# Nanobody mutations at the surface of Bcl-2-like protein 14

The target is apoptosis facilitator Bcl-2-like protein 14 from Acipenseroidei, possibly a single domain of it.

Target sequence: MEEETGLVVQELFDRQLGAITPMRKIVSCPDFRPNKKSTKKKDDESFDATLIAVKIEELSDLIDKSFIQCHVDVLVEKAKGASPDQIIAAFSQTVDGLCKPSELDSMSTLQVATAMALYAYKKSPELSPALRQAMTHFLNTDLRGWIEKQGGWMSWALRNAD

Starting nanobody, numbered sequentially rather than by an antibody scheme: EVQLAESGGGLVEPGGSLRLSCAASGRISSINGMGWGRQAPGKQRELVATIISNGETGYVDSVKGRFTISRDNAKNTVYLQMNSLKPEDTAVYYCNAARLVPGRGLQLSWGQGTQVTVSS

In silico complex, binder last:
């Protein structure tokens, strides 16, 4: 489970360059034939980090980022000169503050956490290693029970197709 | 739905201070955060200051150090203390409330606004 979460987060961040310029570099490049790449390893392999990351990105695209931007800026400012543990704590505190966990389901929490991580990455790409670590830690702590109830990331992604 | 009532606007000289208030009522248990935006003549409305449920605050650079957002949870009221006011702070100031709605994301409700004018 924790190893799977790390792979999902890694893929989520790796996709950000492709999400920025999808029309010219991704579609026309022969190396970007998604029907035959890693996302098509459905033989006896049960895990597809790309499929999972795409579903998570689709959820986070529903978040209106106008309000959250101030708090992305706060996270980025706190991260200057901060240790990884301090960045993990700041990330988790802001996500919890936005979500009021007692009143939201875990999927909405995933939406907010993803939006925070990706928006902060876009604002300060040099923070990518710390943001990946913070998001991985958050998912493995605050959402671990929920993902286990879903039967893991792959089971969750397959049930939430469309 | 959330009802928002702003007050405290007015005319003030440069360097002066004002304190805006915004009381929330209605479905306030669903509010994830509150804040203030402003719209100057001929400009788009911009967020100015935010406060979320854990008390974390955020500000845009143009007001950082001069404006302070605070919250009174017992009254479901947020305040904007505006110090060292400049003519460029002249705008209609709007309170907002943010709700995270499953399937729709973060949704904002806005008040009717209160005028702040900074001039000699």
């Amino acid at each position: 489970m924790e190893e799977e979460t790390g792979l999902v987060v890694q893929e989520l961040f790796d996709r950000q360059l492709g999400a920025i310029t999808p029309m010219r570099k991704i579609v026309s490049c022969p190396d970007f034939r998604p029907n035959k790449k890693s996302t098509k390893k459905k033989d006896d392999e049960s895990f597809d980090a790309t499929l999972i990351a795409v579903k998570i990105e689709e959820l986070s695209d529903l978040i209106d980022k106008s309000f959250i931007q101030c708090h992305v800026d706060v996270l980025v400012e706190k991260a200057k000169g901060a240790s990884p543990d301090q960045i993990i704590a700041a990330f988790s505190q802001t996500v919890d503050g936005l979500c009021k966990p007692s009143e939201l389901d875990s999927m909405s929490t995933l939406q907010v956490a993803t939006a925070m991580a990706l928006y902060a990455y876009k604002k300060s790409p040099e923070l990518s290693p710390a943001l990946r670590q913070a998001m991985t830690h958050f998912l493995n702590t605050d959402l671990r029970g929920w993902i286990e109830k879903q039967g893991g990331w792959m089971s969750w992604a397959l049930r939430n197709a469309d | 739905e959330v009802q928002l009532a702003e007050s405290g606007g007015g005319l003030v000289e440069p360097g002066g201070s004002l304190r805006l208030s915004c009381a929330a009522s209605g479905r306030i248990s669903s509010i994830n955060g509150m804040g203030w935006g402003r719209q100057a003549p001929g400009k788009q409305r911009e967020l100015v200051a935010t406060i979320i449920s854990n008390g974390e605050t955020g500000y845009v650079d143009s007001v950082k150090g001069r404006f302070t957002i605070s919250r009174d949870n017992a009254k479901n009221t947020v305040y904007l203390q505006m110090n060292s006011l400049k003519p460029e702070d002249t705008a209609v100031y709007y309170c907002n409330a943010a709700r995270l709605v499953p399937g729709r994301g973060l949704q904002l409700s806005w008040g009717q606004g209160t005028q702040v004018t900074v001039s000699s």

All structures and outcomes described here were predicted by computation, and none was measured in an assay.

## CDR1 and CDR2 around the target's Phe67

The first mutant, I52S, shortened a CDR2 isoleucine that lay against the target's Phe67, His71, Thr94, Gly97 and Leu98. It ranked far worse than the starting design, which remained the baseline. No reliable complex could be modelled, probably because a small, polar serine left this largely hydrophobic patch unfilled.

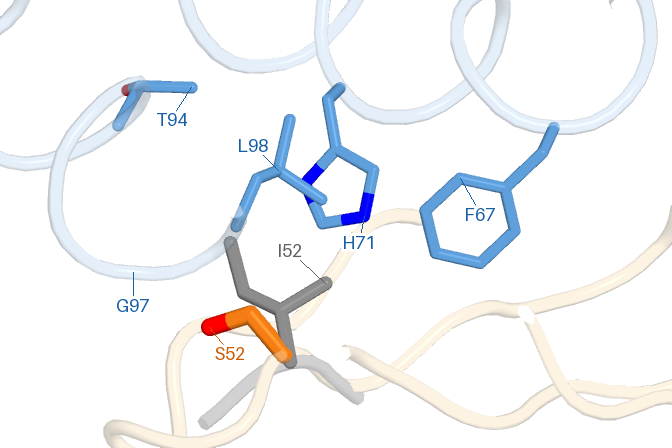
I52S is shown with the old side chain in gray, the new one in orange, and target residues Phe67, His71, Thr94, Gly97 and Leu98 in blue. Here and below, any dashes link polar atoms that lie close in one sampled model; the text counts only contacts that most of the models share.

I31V trimmed a CDR1 residue whose backbone formed a hydrogen bond to the target's Lys100. The mutant ranked about level with the baseline and was not kept. Val31 only grazed Lys100, and CDR3 traded contacts with the target's Leu104 and Val112 for others with Ile63, Asp64 and Ile68. The backbone bond therefore seemed dispensable.

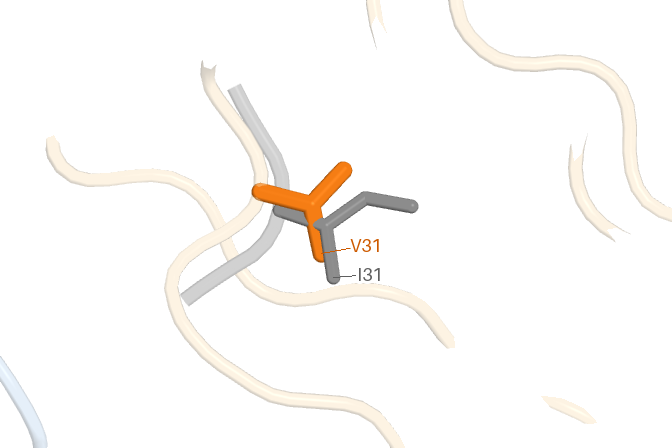
I31V is shown alone, with no target residue near enough to draw.

G33S added a side chain to a CDR1 glycine that just brushed the target's Phe67. This was predicted to destabilize the complex severely, and the binder could not be placed with confidence. There may be no room for a side chain here, or the loop may need a backbone shape that glycine adopts most easily.

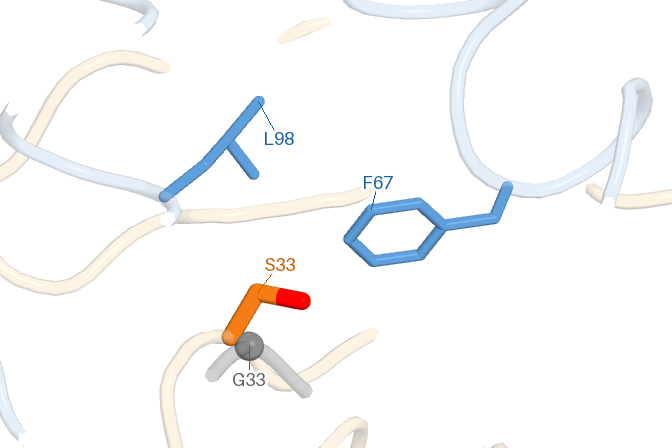
G33S is shown beside the target's Phe67 and Leu98.

I52Q/G103Y put glutamine in place of the isoleucine on the Phe67 and Leu98 patch, and tyrosine in place of a CDR3 glycine that hardly reached the target's Leu62. The pair was far inferior by the score and gave no trustworthy model. Given the serine result, a polar residue at position 52 was the likelier cause, although the tyrosine's effect could not be separated.

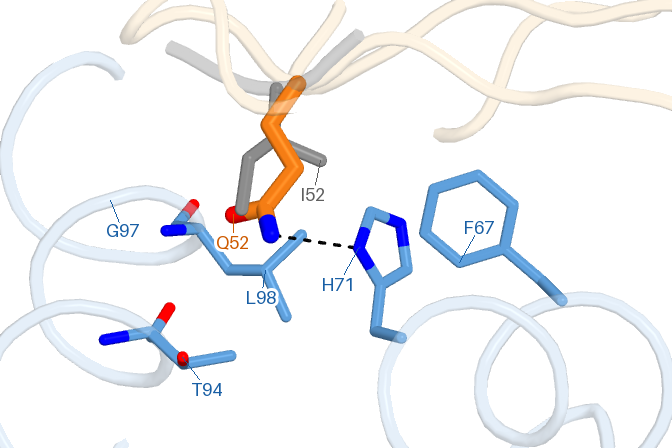
I52Q is shown among the target's Phe67, His71, Thr94, Gly97 and Leu98.

## CDR3 and the contact at the target's Gly97

S53V/L106F altered two loops. In CDR2, Ser53 made hydrogen bonds to the backbone of the target's Gly97 and rested on Lys100, while in CDR3, Leu106 touched the target's Phe67. The predicted stability was essentially unchanged, so the baseline stood.

Val53 lost the bonds to Gly97 and leaned on the target's Pro101. Phe106 spread across the target's Phe67, Ile68, Leu98 and Val112, while the binder's Thr50 and Ile52 lost touch with Cys70 and Thr94, respectively. Wider aromatic packing may have offset these losses, but neither mutation was tested alone.

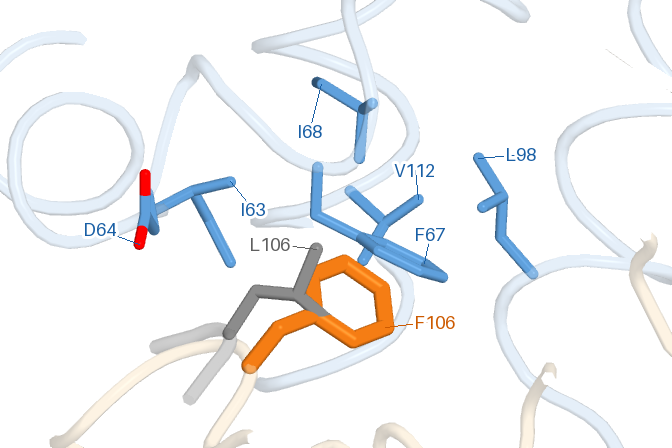
L106F is shown with the target's Ile63, Asp64, Phe67, Ile68, Leu98 and Val112.

G33S/P102L combined serine at the glycine beside the target's Phe67 with leucine at a CDR3 proline that skimmed the target's Asp105 and Ser108. It ranked far below the baseline, with no dependable placement. G33S had done the same by itself, so the result said little about the leucine.

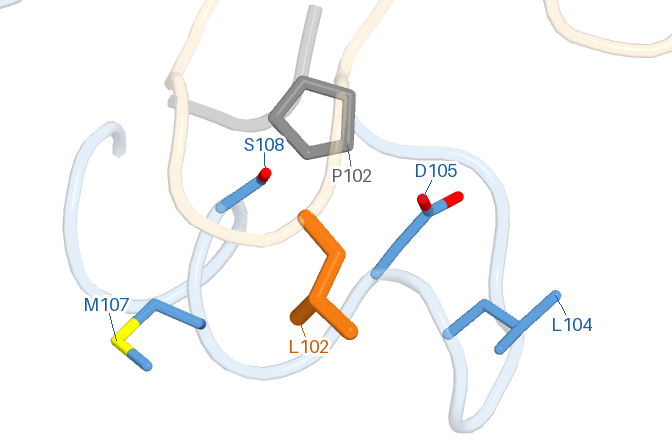
P102L is shown near the target's Leu104, Asp105, Met107 and Ser108.

P102R replaced the same lightly engaged proline with arginine. This mutant was superior by the score and became the baseline. Arg102 lay against the target's Asp105 and formed a salt bridge with it, and the binder's Leu106 gained a contact with Ile63. A long, positively charged side chain probably suited this spot because it could reach an acidic loop residue that proline had scarcely touched.

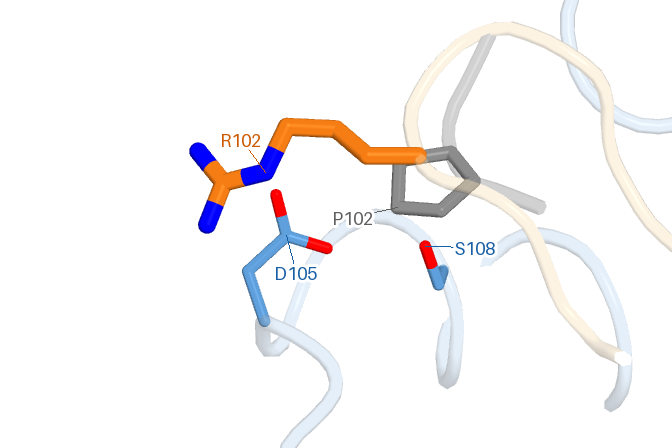
P102R is shown with the target's Asp105 and Ser108.

On the Arg102 baseline, S53F/A98R enlarged both the serine bonded to the target's Gly97 and a CDR3 alanine that sat against the target's Phe67. Strong destabilization was predicted, and no convincing complex emerged. Either change could have been responsible: phenylalanine has no hydroxyl to offer Gly97, and arginine brings bulk and charge to a nonpolar contact.

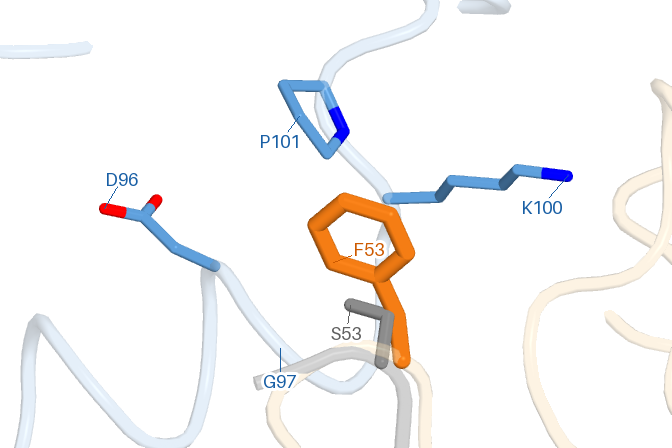
S53F is shown near the target's Asp96, Gly97, Lys100 and Pro101.

## Packing and hydrogen bonds at the target's Leu98 and His71

N32I removed a CDR1 asparagine that, in this baseline, touched the target's Leu98 and formed hydrogen bonds to its backbone and to the target's Ser102. The mutant ranked much worse, and its position on the target was uncertain. Isoleucine can pack against leucine, but its side chain cannot form hydrogen bonds, which suggests that the amide mattered.

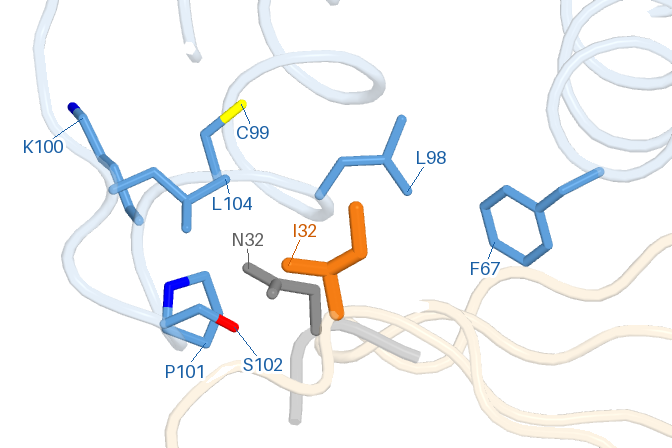
N32I is shown with the target's Phe67, Leu98 to Ser102, and Leu104.

T50V changed a CDR2 threonine that nestled against the target's Phe67, Cys70 and His71 and made a hydrogen bond to the histidine. By the score it was far inferior, and no credible model was obtained. Valine has nearly the shape of threonine, with a methyl in place of the hydroxyl, so the missing bond to His71 was the likely cause.

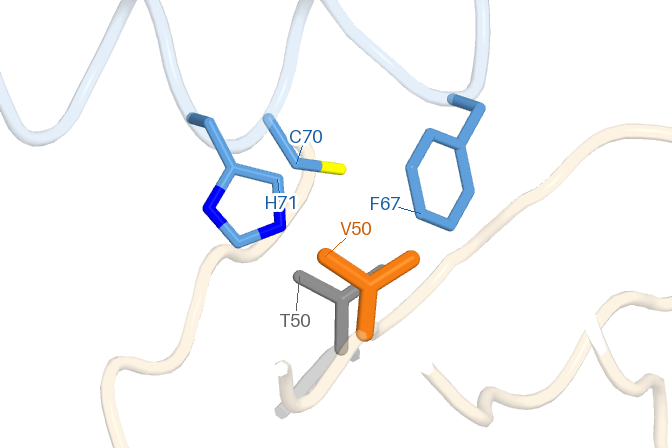
T50V is shown against the target's Phe67, Cys70 and His71.

T50W placed a large aromatic ring at the same site beside the target's Phe67, Cys70 and His71. It was predicted to destabilize the complex greatly and yielded no reliable arrangement. Tryptophan was probably too big for the space and unable to reproduce the threonine's hydrogen bond.

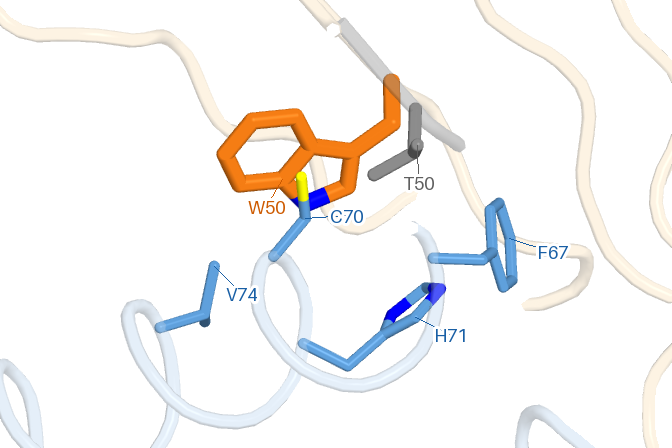
T50W is shown with the target's Phe67, Cys70, His71 and Val74.

I52R introduced a positive charge where isoleucine covered the target's Phe67, His71, Thr94, Gly97 and Leu98. It ranked far worse, again without a trustworthy complex. Since both a short polar residue and a long charged one had fared poorly on their own, the site appeared to need a hydrophobic side chain that fit it.

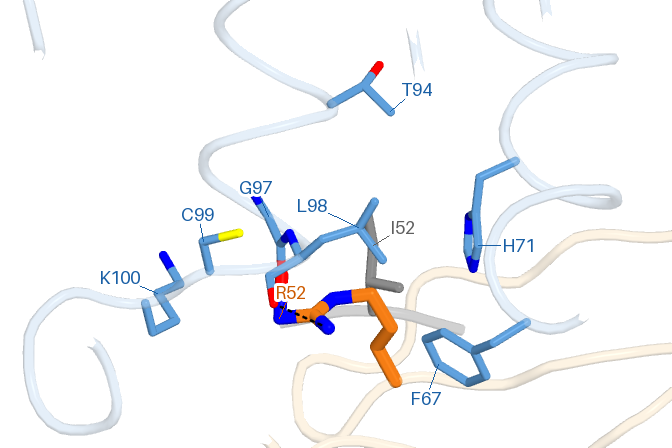
I52R is shown among the target's Phe67, His71, Thr94 and Gly97 to Lys100.

T50Q swapped the threonine bonded to the target's His71 for a longer polar residue. The mutant was much inferior by the score and could not be positioned with confidence, leaving the P102R design as the baseline. Polarity alone was apparently not enough. Together, the substitutions here pointed to a need for a compact side chain with a hydroxyl placed to meet His71.

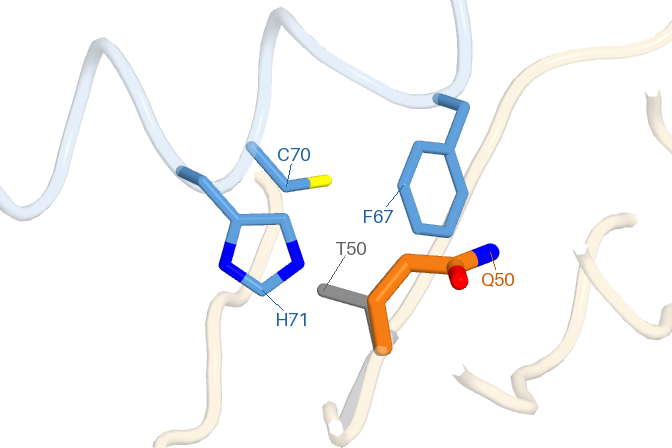
T50Q is shown beside the target's Phe67, Cys70 and His71.

## The flanks of CDR1 and CDR2

M34H/G58A changed a CDR1 methionine that grazed the target's Phe67 and a CDR2 glycine that barely met the target's Cys70, His71 and Val74. The pair was predicted to stabilize the complex and was carried forward, together with P102R, as the baseline.

His34 stayed at the fringe of Phe67, whereas Ala58 now packed against Cys70 and His71. The binder's Leu100 and Leu106 gained contacts with the target's Ser108 and Leu98, respectively, while its Ile52 and Glu56 let go of Thr94. The new methyl group may have filled a small gap along the target helix, but with no single mutant to compare, the gain belonged to the pair.

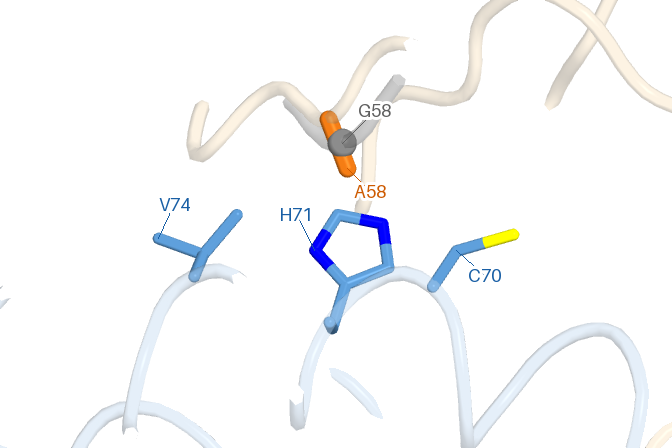
G58A is shown next to the target's Cys70, His71 and Val74.

N32L/I52Q replaced the asparagine bonded to the backbone of the target's Leu98 and the isoleucine resting on the target's Phe67, His71, Gly97 and Leu98. It ranked far worse than the updated baseline, with no dependable model. Making a polar contact nonpolar and a nonpolar contact polar echoed earlier losses at both sites, though each mutation's share was unknown.

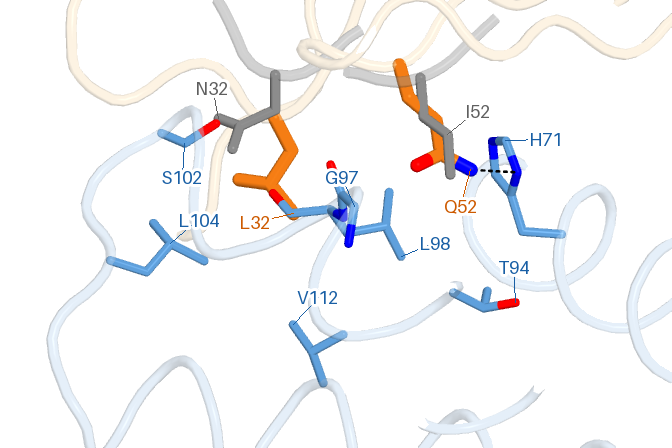
N32L/I52Q is shown with the target's His71, Thr94, Gly97, Leu98, Ser102, Leu104 and Val112.

S53I put a branched hydrocarbon in place of the serine bonded to the backbone of the target's Gly97. The mutant ranked worse and was set aside. Ile53 packed on the target's Gly97 and Pro101 but lost the hydrogen bonds, and the packing apparently did not make up for them. Valine had lost the same bonds at no net cost, but it had been accompanied by Phe106, which may have compensated.

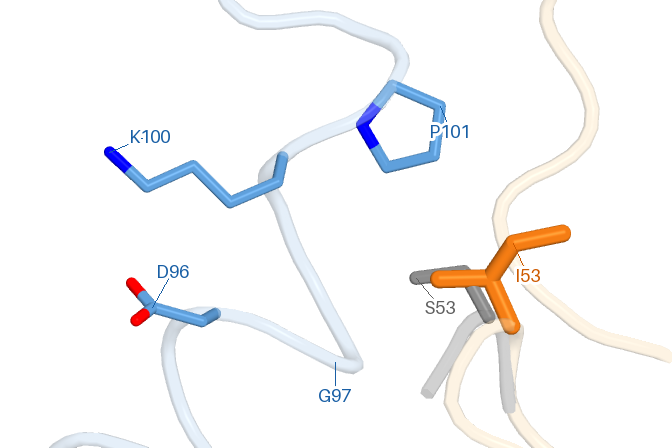
S53I is shown near the target's Asp96, Gly97, Lys100 and Pro101.

## The resulting complex

The best design overall was M34H/G58A/P102R. It ranked far better than the starting nanobody, and its interface was predicted with confidence.

Final sequence: EVQLAESGGGLVEPGGSLRLSCAASGRISSINGHGWGRQAPGKQRELVATIISNGETAYVDSVKGRFTISRDNAKNTVYLQMNSLKPEDTAVYYCNAARLVRGRGLQLSWGQGTQVTVSS

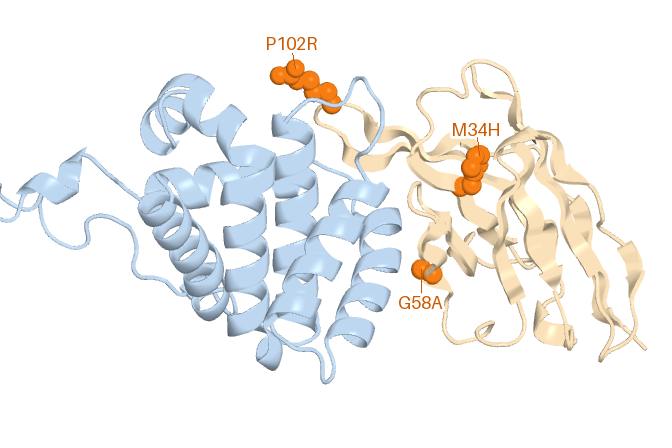
The whole final complex is shown with the target in pale blue, the binder in pale orange and the side chains that differ from the start as orange spheres.

## What this target wants from a binder

The predictions favored a binder that covered the target's Phe67, His71, Gly97 and Leu98, mainly through CDR2. This called for a well-fitting hydrophobic residue at binder position 52, a small hydroxyl-bearing threonine at 50, and glycine at 33. Asn32 and Ser53 supplied hydrogen bonds to the target's backbone at Leu98 and Gly97.

Around this core, the binder's Asn54 bonded to the backbone of the target's Gln93, and its Glu56 bonded to His71 and formed a salt bridge with Lys78. The binder's Leu47, Ala98 and Leu108 surrounded Phe67. None of these supporting residues was mutated alone, so their roles were inferred from the models.

The gains came at positions that had barely touched the target: arginine at 102, and alanine at 58 together with histidine at 34. The salt bridge from Arg102 to the target's Asp105 was not among the final model's contacts, so it remained a tentative explanation. The predictions favored exploring such edges while avoiding polar or charged residues at 52, added bulk or loss of the hydroxyl at 50, serine at 33, and purely hydrophobic replacements at 32 or, without compensation, at 53.